The target is an RNA polymerase sigma factor from Pseudomonadota, possibly a single domain of it.

Target sequence: MFTGDRARFSEWVRLHQSFLYRAAWALSGERSAAQDLVQETFALAWRARRQLRDGVAVQAWLYQILRREAMRVWRERQPWDAWDDAHCEGVAGGFNQVDLRIDLLNALQALNPLHREILVPFYLADMNYEQLALALDIPLGTVMSRLSRARRALRQLLEEEGS

Starting minibinder: SEATRARIERLLEEAKAIEDPNEHLAIMAEILETALDSGNSDILRWALIKMANSADAFDRDYKRRLRNQ

Backbone model:
Amino acid sequence: MFTGDRARFSEWVRLHQSFLYRAAWALSGERSAAQDLVQETFALAWRARRQLRDGVAVQAWLYQILRREAMRVWRERQPWDAWDDAHCEGVAGGFNQVDLRIDLLNALQALNPLHREILVPFYLADMNYEQLALALDIPLGTVMSRLSRARRALRQLLEEEGS
Amino acid sequence: SEATRARIERLLEEAKAIEDPNEHLAIMAEILETALDSGNSDILRWALIKMANSADAFDRDYKRRLRNQ
Repeated sequence: MFTGDRARFSEWVRLHQSFLYRAAWALSGERSAAQDLVQETFALAWRARRQLRDGVAVQAWLYQILRREAMRVWRERQPWDAWDDAHCEGVAGGFNQVDLRIDLLNALQALNPLHREILVPFYLADMNYEQLALALDIPLGTVMSRLSRARRALRQLLEEEGS
Repeated sequence: SEATRARIERLLEEAKAIEDPNEHLAIMAEILETALDSGNSDILRWALIKMANSADAFDRDYKRRLRNQ
């Protein structure tokens, strides 16, 4: 049983770490903070691995852990620590290339945390409404209104920049 | 490109006929992937705005259908 748990968990890391890194970057805005969030997320997931019910989407469950950890870290930040220079991280400049996924992630970072946290799994993962409800730990009936408000906020941001 | 914009417009039109929320989300994901693969930030911005409009219309129609069923 221990070997089976380790093999299953290693597969979770292999399948989901790329998504979790992109999500953590969108939530935190800093590469080092994103790396810390992903590492802590997998540590928490390992400790809770036997609580995952059959039929639950692993990716949505991992995002729920990541999201909660990101909010905990954000709440514990001191204002002075937040003045660290982070604007050079995570954005690559080049003469001939635009990575639109980075542009999308940067736009998501301009939103308030409640809008950002529902748009990340919507835009970065192929989650259905039931998976989004799990990922955010909210009632299914709430997902549609939350997503609608978050999409409207993103649209307004994009339209203001293009006027 | 012109072909990219045309594909996204076709997907947006198909979305108008979708009644199932998860099928609508899948079309939105396909539009986003198409826009991201274009490498054109104007197409991405345009697509995100069109997707938000489609989702707003879908949400209103879906809630109305639930009340009538």

All structures and binding outcomes here are computed estimates, and none has been measured.

## Step 1

Problem: The starting binder is the first parent sequence. How does Pro21Tyr/Met51Lys, in its second and third helices, compare?

Solution: It scores below the parent and is dropped. Pro21 originally rests against the target's Tyr129, and Met51 grazes target Tyr123. The variant cannot be placed reliably, so its new contacts are unknown.

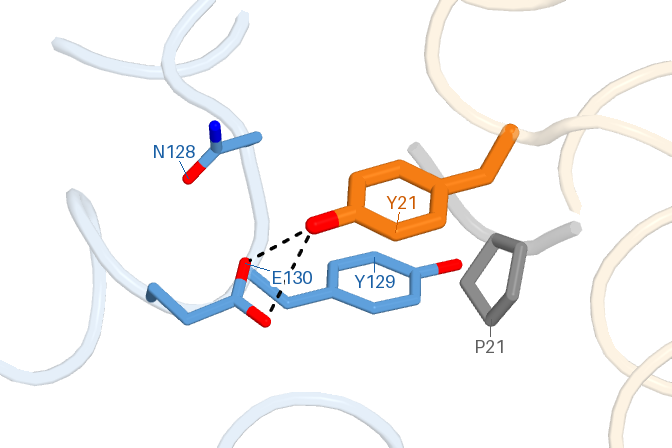
Pro21Tyr near Asn128, Tyr129 and Glu130, with the old side chain gray, the new one orange and target residues blue. Dashes in these pictures mark polar contacts in a single prediction; the text follows the consensus of the predictions, so the two can differ.

## Step 2

Problem: What follows from Leu44Phe/Asp56Pro, both in helix 3?

Solution: The predicted loss is large, and the parent stays. In the parent, Leu44 meets the target's Leu100, while Asp56 hydrogen-bonds to target Ser148 and forms salt bridges with Arg152 and Arg155. No dependable pose emerges. Proline removes the charge and may distort the helix, though phenylalanine could also contribute.

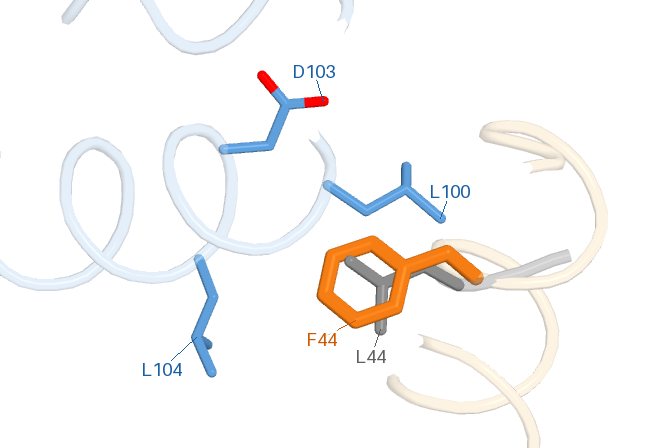
Leu44Phe beside target Leu100, Asp103 and Leu104.

## Step 3

Problem: Helix 2 takes the larger side chains of Leu32Phe/Ala35Leu. What happens?

Solution: The variant scores level with the parent and is not kept. Phe32 retains leucine's contacts with target Leu104 and Tyr123 and adds Leu124. Leu35 settles against target Leu100, which alanine only brushes. Lost hydrogen bonds, from binder Asn22 to Glu130 and binder Asp56 to Ser148, may offset the added packing.

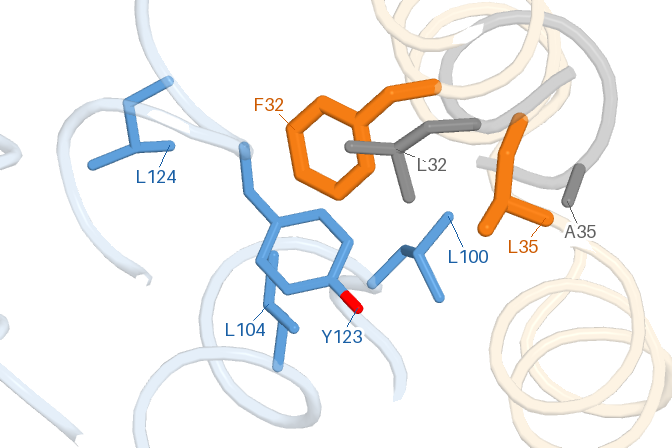
Leu32Phe/Ala35Leu with target Leu100, Leu104, Tyr123 and Leu124.

## Step 4

Problem: How does Asn22His/Leu36Gln, also in helix 2, fare?

Solution: It scores far below the parent and is discarded. Asn22 originally touches target Asn128 and hydrogen-bonds to Glu130 and the Tyr129 backbone, while Leu36 lies against target Leu100 and Arg101. The variant's placement is uncertain, but disturbed hydrogen bonds or a polar group on a greasy patch could be responsible.

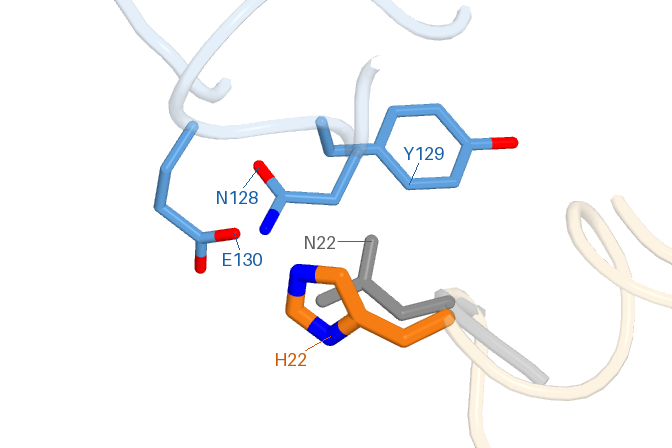
Asn22His near target Asn128, Tyr129 and Glu130, with the variant overlaid on the earlier design's pose.

## Step 5

Problem: What does Leu25Met/Ser41Pro do in helices 2 and 3?

Solution: There is no clear predicted change, so the parent remains. Methionine, similarly hydrophobic, keeps leucine's contacts with target Phe122, Asn128 and Tyr129. Pro41 sits against target Leu100, which serine hardly reaches, while binder Asp56 loses its hydrogen bond to Ser148.

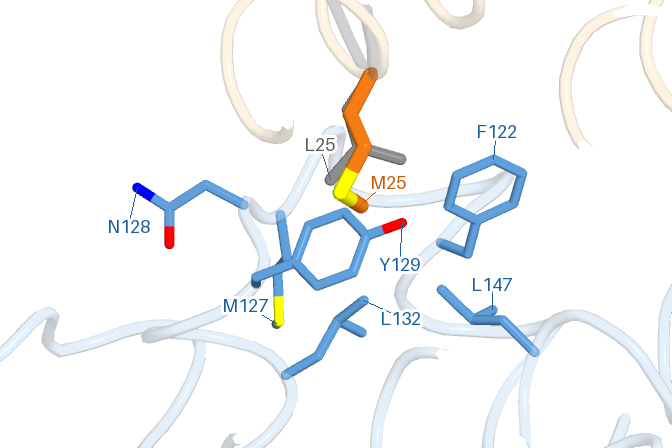
Leu25Met among target residues including Phe122, Asn128 and Tyr129.

## Step 6

Problem: What is the effect of Ser41Arg/Asn53Gly in helix 3?

Solution: The pair scores about the same as the parent and is set aside. Arg41 replaces a faint Leu100 contact with a salt bridge to target Asp103. Glycine gives up Asn53's hydrogen bond to target Arg155, and binder Asp59 loses its bridge to Arg151, so these changes may cancel.

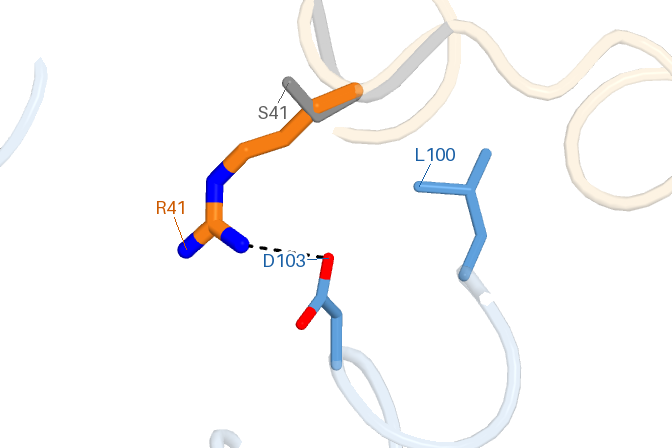
Ser41Arg beside target Leu100 and Asp103.

## Step 7

Problem: How does Leu25Tyr/Asp56Gln, spanning helices 2 and 3, compare?

Solution: A predicted loss leaves the parent in place. Tyr25 leaves target Tyr129 and hydrogen-bonds to the backbone of Phe122, Asp126 and Met127. Neutral Gln56 hydrogen-bonds to target Arg155 but lacks aspartate's salt bridges. Binder Asp37 also loses its bridge to Arg101, although binder Arg45 gains one to Glu161. Removing an acid from a basic patch is one plausible cost.

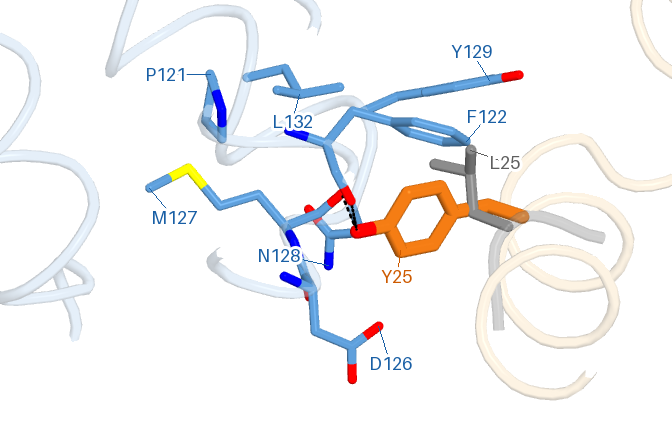
Leu25Tyr with target Phe122, Asp126, Met127, Asn128 and Tyr129.

## Step 8

Problem: What comes of Asn22Tyr in helix 2 with Asp59Lys in helix 3?

Solution: The result is a large predicted loss, and neither swap is kept. In the parent, Asp59 touches target Met144 and pairs with Arg151, which lysine would be expected to repel. Tyrosine may also disrupt Asn22's hydrogen bonds. With no trustworthy pose, both explanations remain tentative.

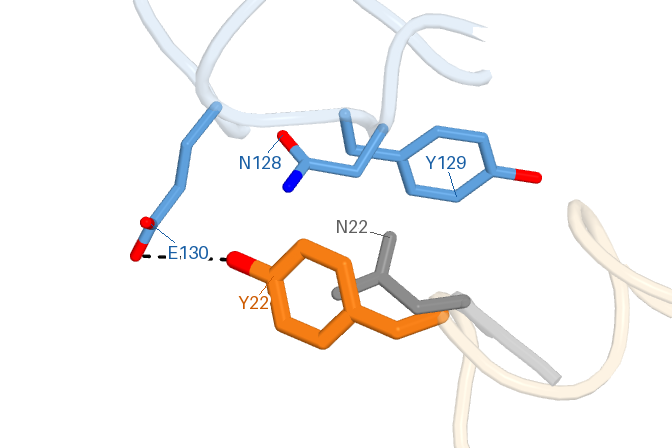
Asn22Tyr near target Asn128, Tyr129 and Glu130.

## Step 9

Problem: How does Leu32Arg/Ser41Pro, in helices 2 and 3, perform?

Solution: It scores above the parent and becomes the new parent sequence. Arg32 gives up target Leu104 but stays against Tyr123, adding a hydrogen bond to the Phe122 backbone and a salt bridge to Asp126. Pro41 nestles against target Phe95 and Leu100. Proline brings no clear gain in step 5, which hints at arginine's contribution without isolating it.

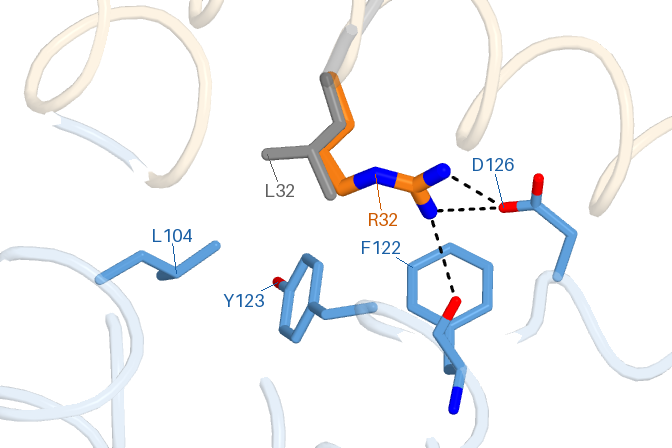
Leu32Arg with target Leu104, Phe122, Tyr123 and Asp126.

## Step 10

Problem: What happens when Glu33Gln/Leu44Asn puts amides into helices 2 and 3?

Solution: The variant scores below the parent and is dropped. Glu33 bridges to target Arg101 despite lying near the like-charged Asp126, whereas glutamine holds no lasting contact. Asn44 keeps target Leu100 but loses leucine's contact with Phe95, and binder Pro41 slips off Leu100. Both the lost charge and thinner hydrophobic cover may matter.

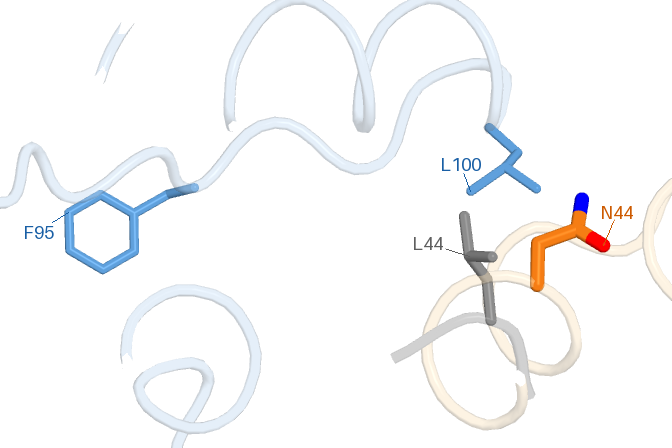
Leu44Asn beside target Phe95 and Leu100.

## Step 11

Problem: Does Met28Gln/Ala52Gly, in helices 2 and 3, change the prediction?

Solution: The score is essentially unchanged, and the parent stays. Like methionine, Gln28 only skims target Phe122. Gly52 exchanges alanine's packing against target Arg151 and Arg155 for a backbone hydrogen bond to Arg155, apparently an even trade.

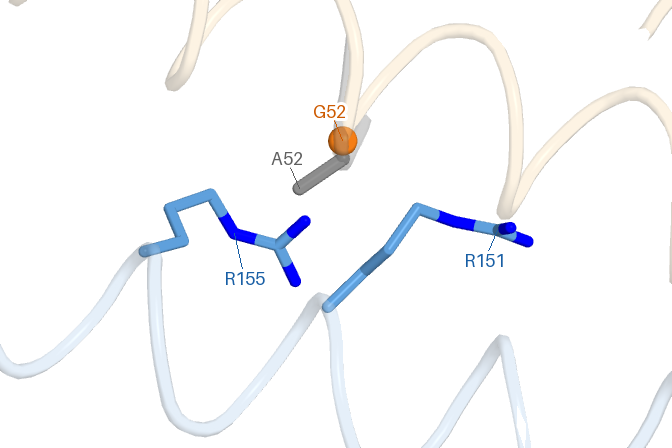
Ala52Gly near target Arg151 and Arg155.

## Step 12

Problem: What does Leu48Met/Ala52Asp do in helix 3?

Solution: It scores on a par with the parent and is not adopted. Met48 keeps target Leu158 but shifts from Leu104 and Tyr123 to Leu154 and Arg155. Asp52 replaces alanine's packing with a salt bridge to target Arg155, and binder Ile49 loses Glu159. The contacts seem rearranged to little net effect.

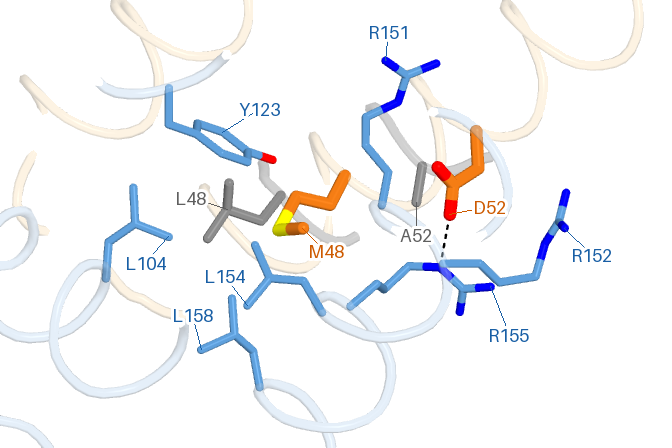
Leu48Met/Ala52Asp with target Leu104, Tyr123, Leu154, Arg155 and Leu158.

## Step 13

Problem: How does Leu48Phe/Phe58Leu, both in helix 3, fare?

Solution: The pair gives a predicted loss and is discarded. Phe48 keeps target Leu104 and Tyr123 but loses Leu158, which both leucine and methionine reach. Leu58 gives up phenylalanine's contact with target Met144 and merely grazes Tyr129. Binder Glu33's bridge to Arg101 also disappears, so the cause may be shared.

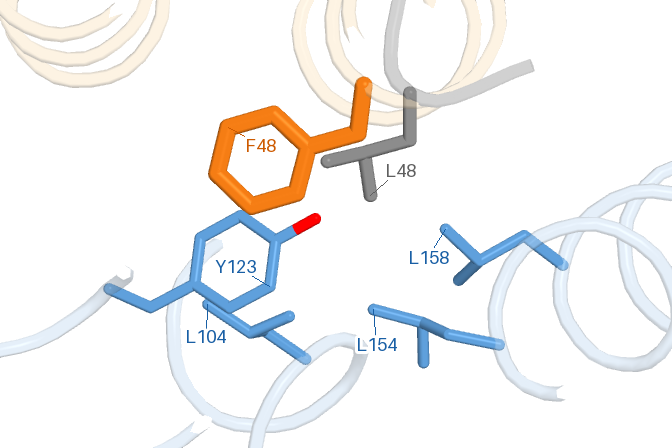
Leu48Phe among target Leu104, Tyr123, Leu154 and Leu158.

## Step 14

Problem: What follows from Leu25Tyr/Gly39His, in helix 2 and the loop after it?

Solution: This scores below the parent, which is retained. Tyr25 keeps leucine's partners and adds target Met127, hydrogen-bonding to its backbone. Position 39 shifts a marginal contact from target Leu100 to Val98. The contacts do not explain the loss, though both variants carrying Tyr25 score lower.

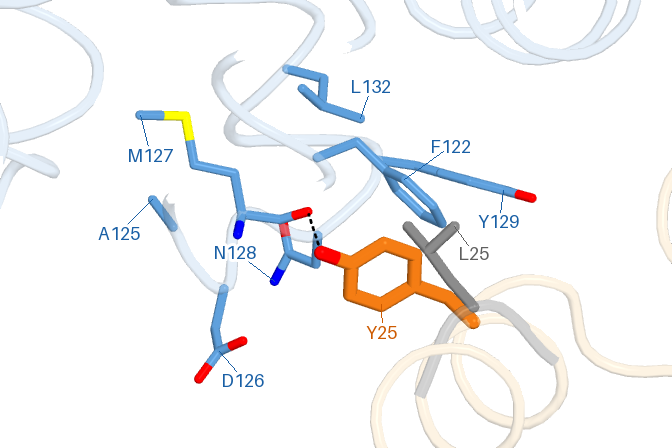
Leu25Tyr with target Phe122, Met127, Asn128 and Tyr129.

## Step 15

Problem: What is the outcome of Glu33Gln/Ala52Leu, in helices 2 and 3?

Solution: A predicted loss means neither swap is carried forward. Leu52 adds target Leu154 to alanine's contacts and makes a backbone hydrogen bond to Arg155, but binder Leu48 loses Leu158 and binder Ile49 loses Arg155. Gln33 again forfeits the Arg101 bridge, a possible common cause with step 10.

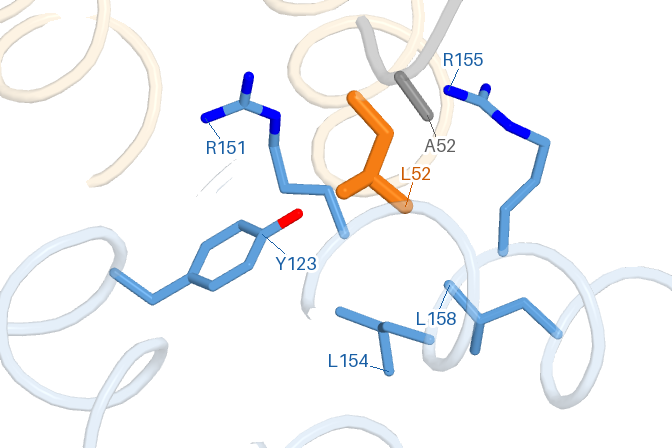
Ala52Leu near target Arg151, Leu154, Arg155 and Leu158.

## Step 16

Problem: How does Ala52Ile/Ala55Glu, one turn apart in helix 3, compare?

Solution: It scores far above the parent and replaces it. Ile52 keeps target Arg151 and Arg155 and reaches Leu154. Where Ala55 touches only target Arg151, glutamate adds a salt bridge to it, a hydrogen bond to Tyr123 and packing against Phe122. Hydrophobic bulk beside a complementary charge probably suits this patch, though neither swap is tested alone.

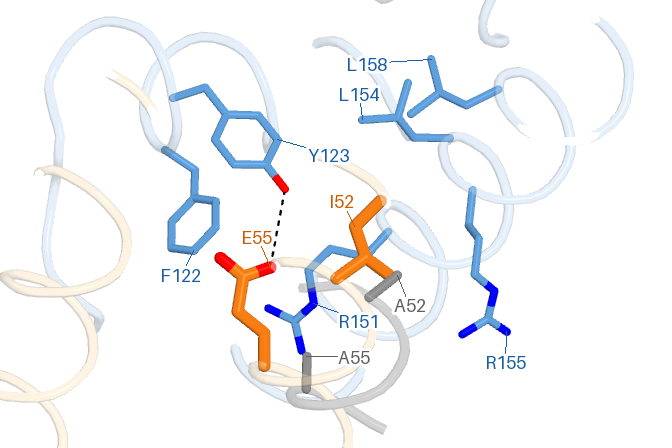
Ala52Ile/Ala55Glu with target Phe122, Tyr123, Arg151, Leu154 and Arg155.

## Step 17

Problem: What does Arg45His/Leu66Arg do in helix 3?

Solution: The variant scores below the parent and is dropped. His45 keeps target Leu158, hydrogen-bonds to its backbone and gains Phe95, but loses arginine's contact with Gly162. Binder Ile49 also leaves Glu159. Neither residue at position 66 holds a contact, and the cause of the loss is unclear.

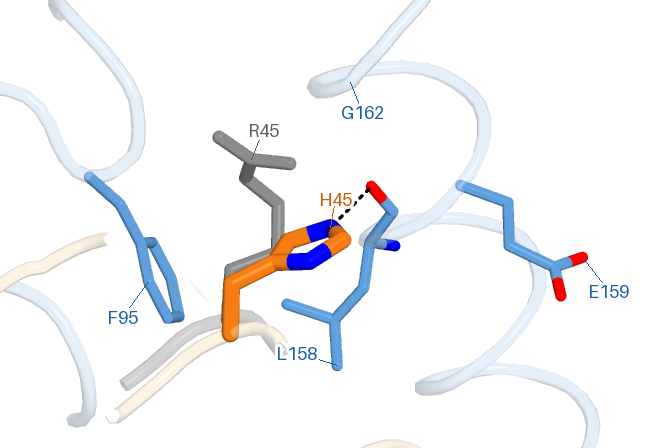
Arg45His near target Phe95, Leu158, Glu159 and Gly162.

## Step 18

Problem: How does Arg32Lys/Met51Leu, in helices 2 and 3, perform?

Solution: It brings a predicted gain and is kept. Lys32 preserves arginine's salt bridge to target Asp126, along with the packing and backbone hydrogen bond it makes to Tyr123 in the current parent. Leu51 rests against Tyr123, which methionine only brushes, and binder Ala29 gains contact with Asp126. Closer packing may explain the gain, despite binder Glu33 nearing Asp126.

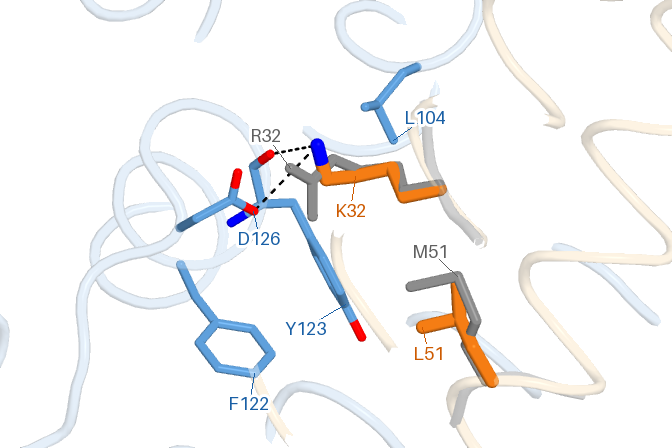
Arg32Lys/Met51Leu with target Leu104, Phe122, Tyr123 and Asp126.

## What the target wants

The best design comes from step 18. It carries Leu32Lys/Ser41Pro/Met51Leu/Ala52Ile/Ala55Glu, scores far above the start and has a confidently modelled interface.

Final sequence: SEATRARIERLLEEAKAIEDPNEHLAIMAEIKETALDSGNPDILRWALIKLINSEDAFDRDYKRRLRNQ

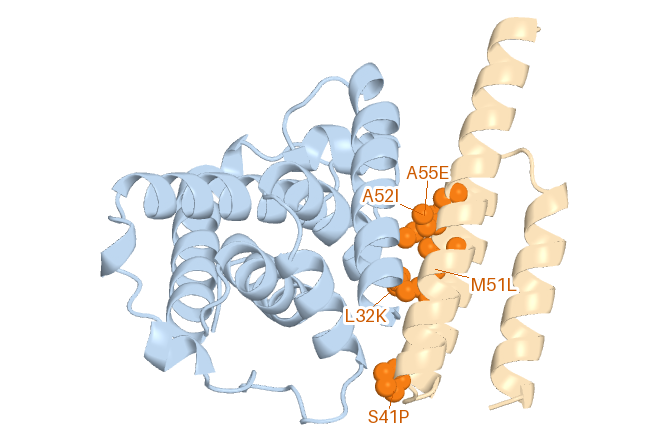
The final complex, with the target pale blue, the binder pale orange and side chains that differ from the start as orange spheres.

The predictions favor acids facing the target's arginines: binder Glu55, Asp56 and Asp59 around Arg151 and Arg155, and binder Glu33 and Asp37 at Arg101. Position 32 suits a long, positive side chain that lies along target Tyr123 and reaches Asp126.

They also favor mostly aliphatic packing. Binder Leu25 meets target Phe122, while Leu36, Pro41 and Leu44 cover target Leu100. Binder Leu48 and Ile49, joined by Arg45, meet target Leu158. Binder Leu51 touches Tyr123 and Ile52 reaches Leu154, while binder Tyr62 and Lys63 rest on Met144.

Variants score lower when they remove the acid at 33, 56 or 59, put aromatic rings at 22, 25, 44 or 48, or place polar amides at 36 or 44. Each of these swaps comes with a partner, so the cautions are provisional. Extra contacts alone do not ensure a predicted gain, and the favored designs combine matched charges with hydrophobic packing.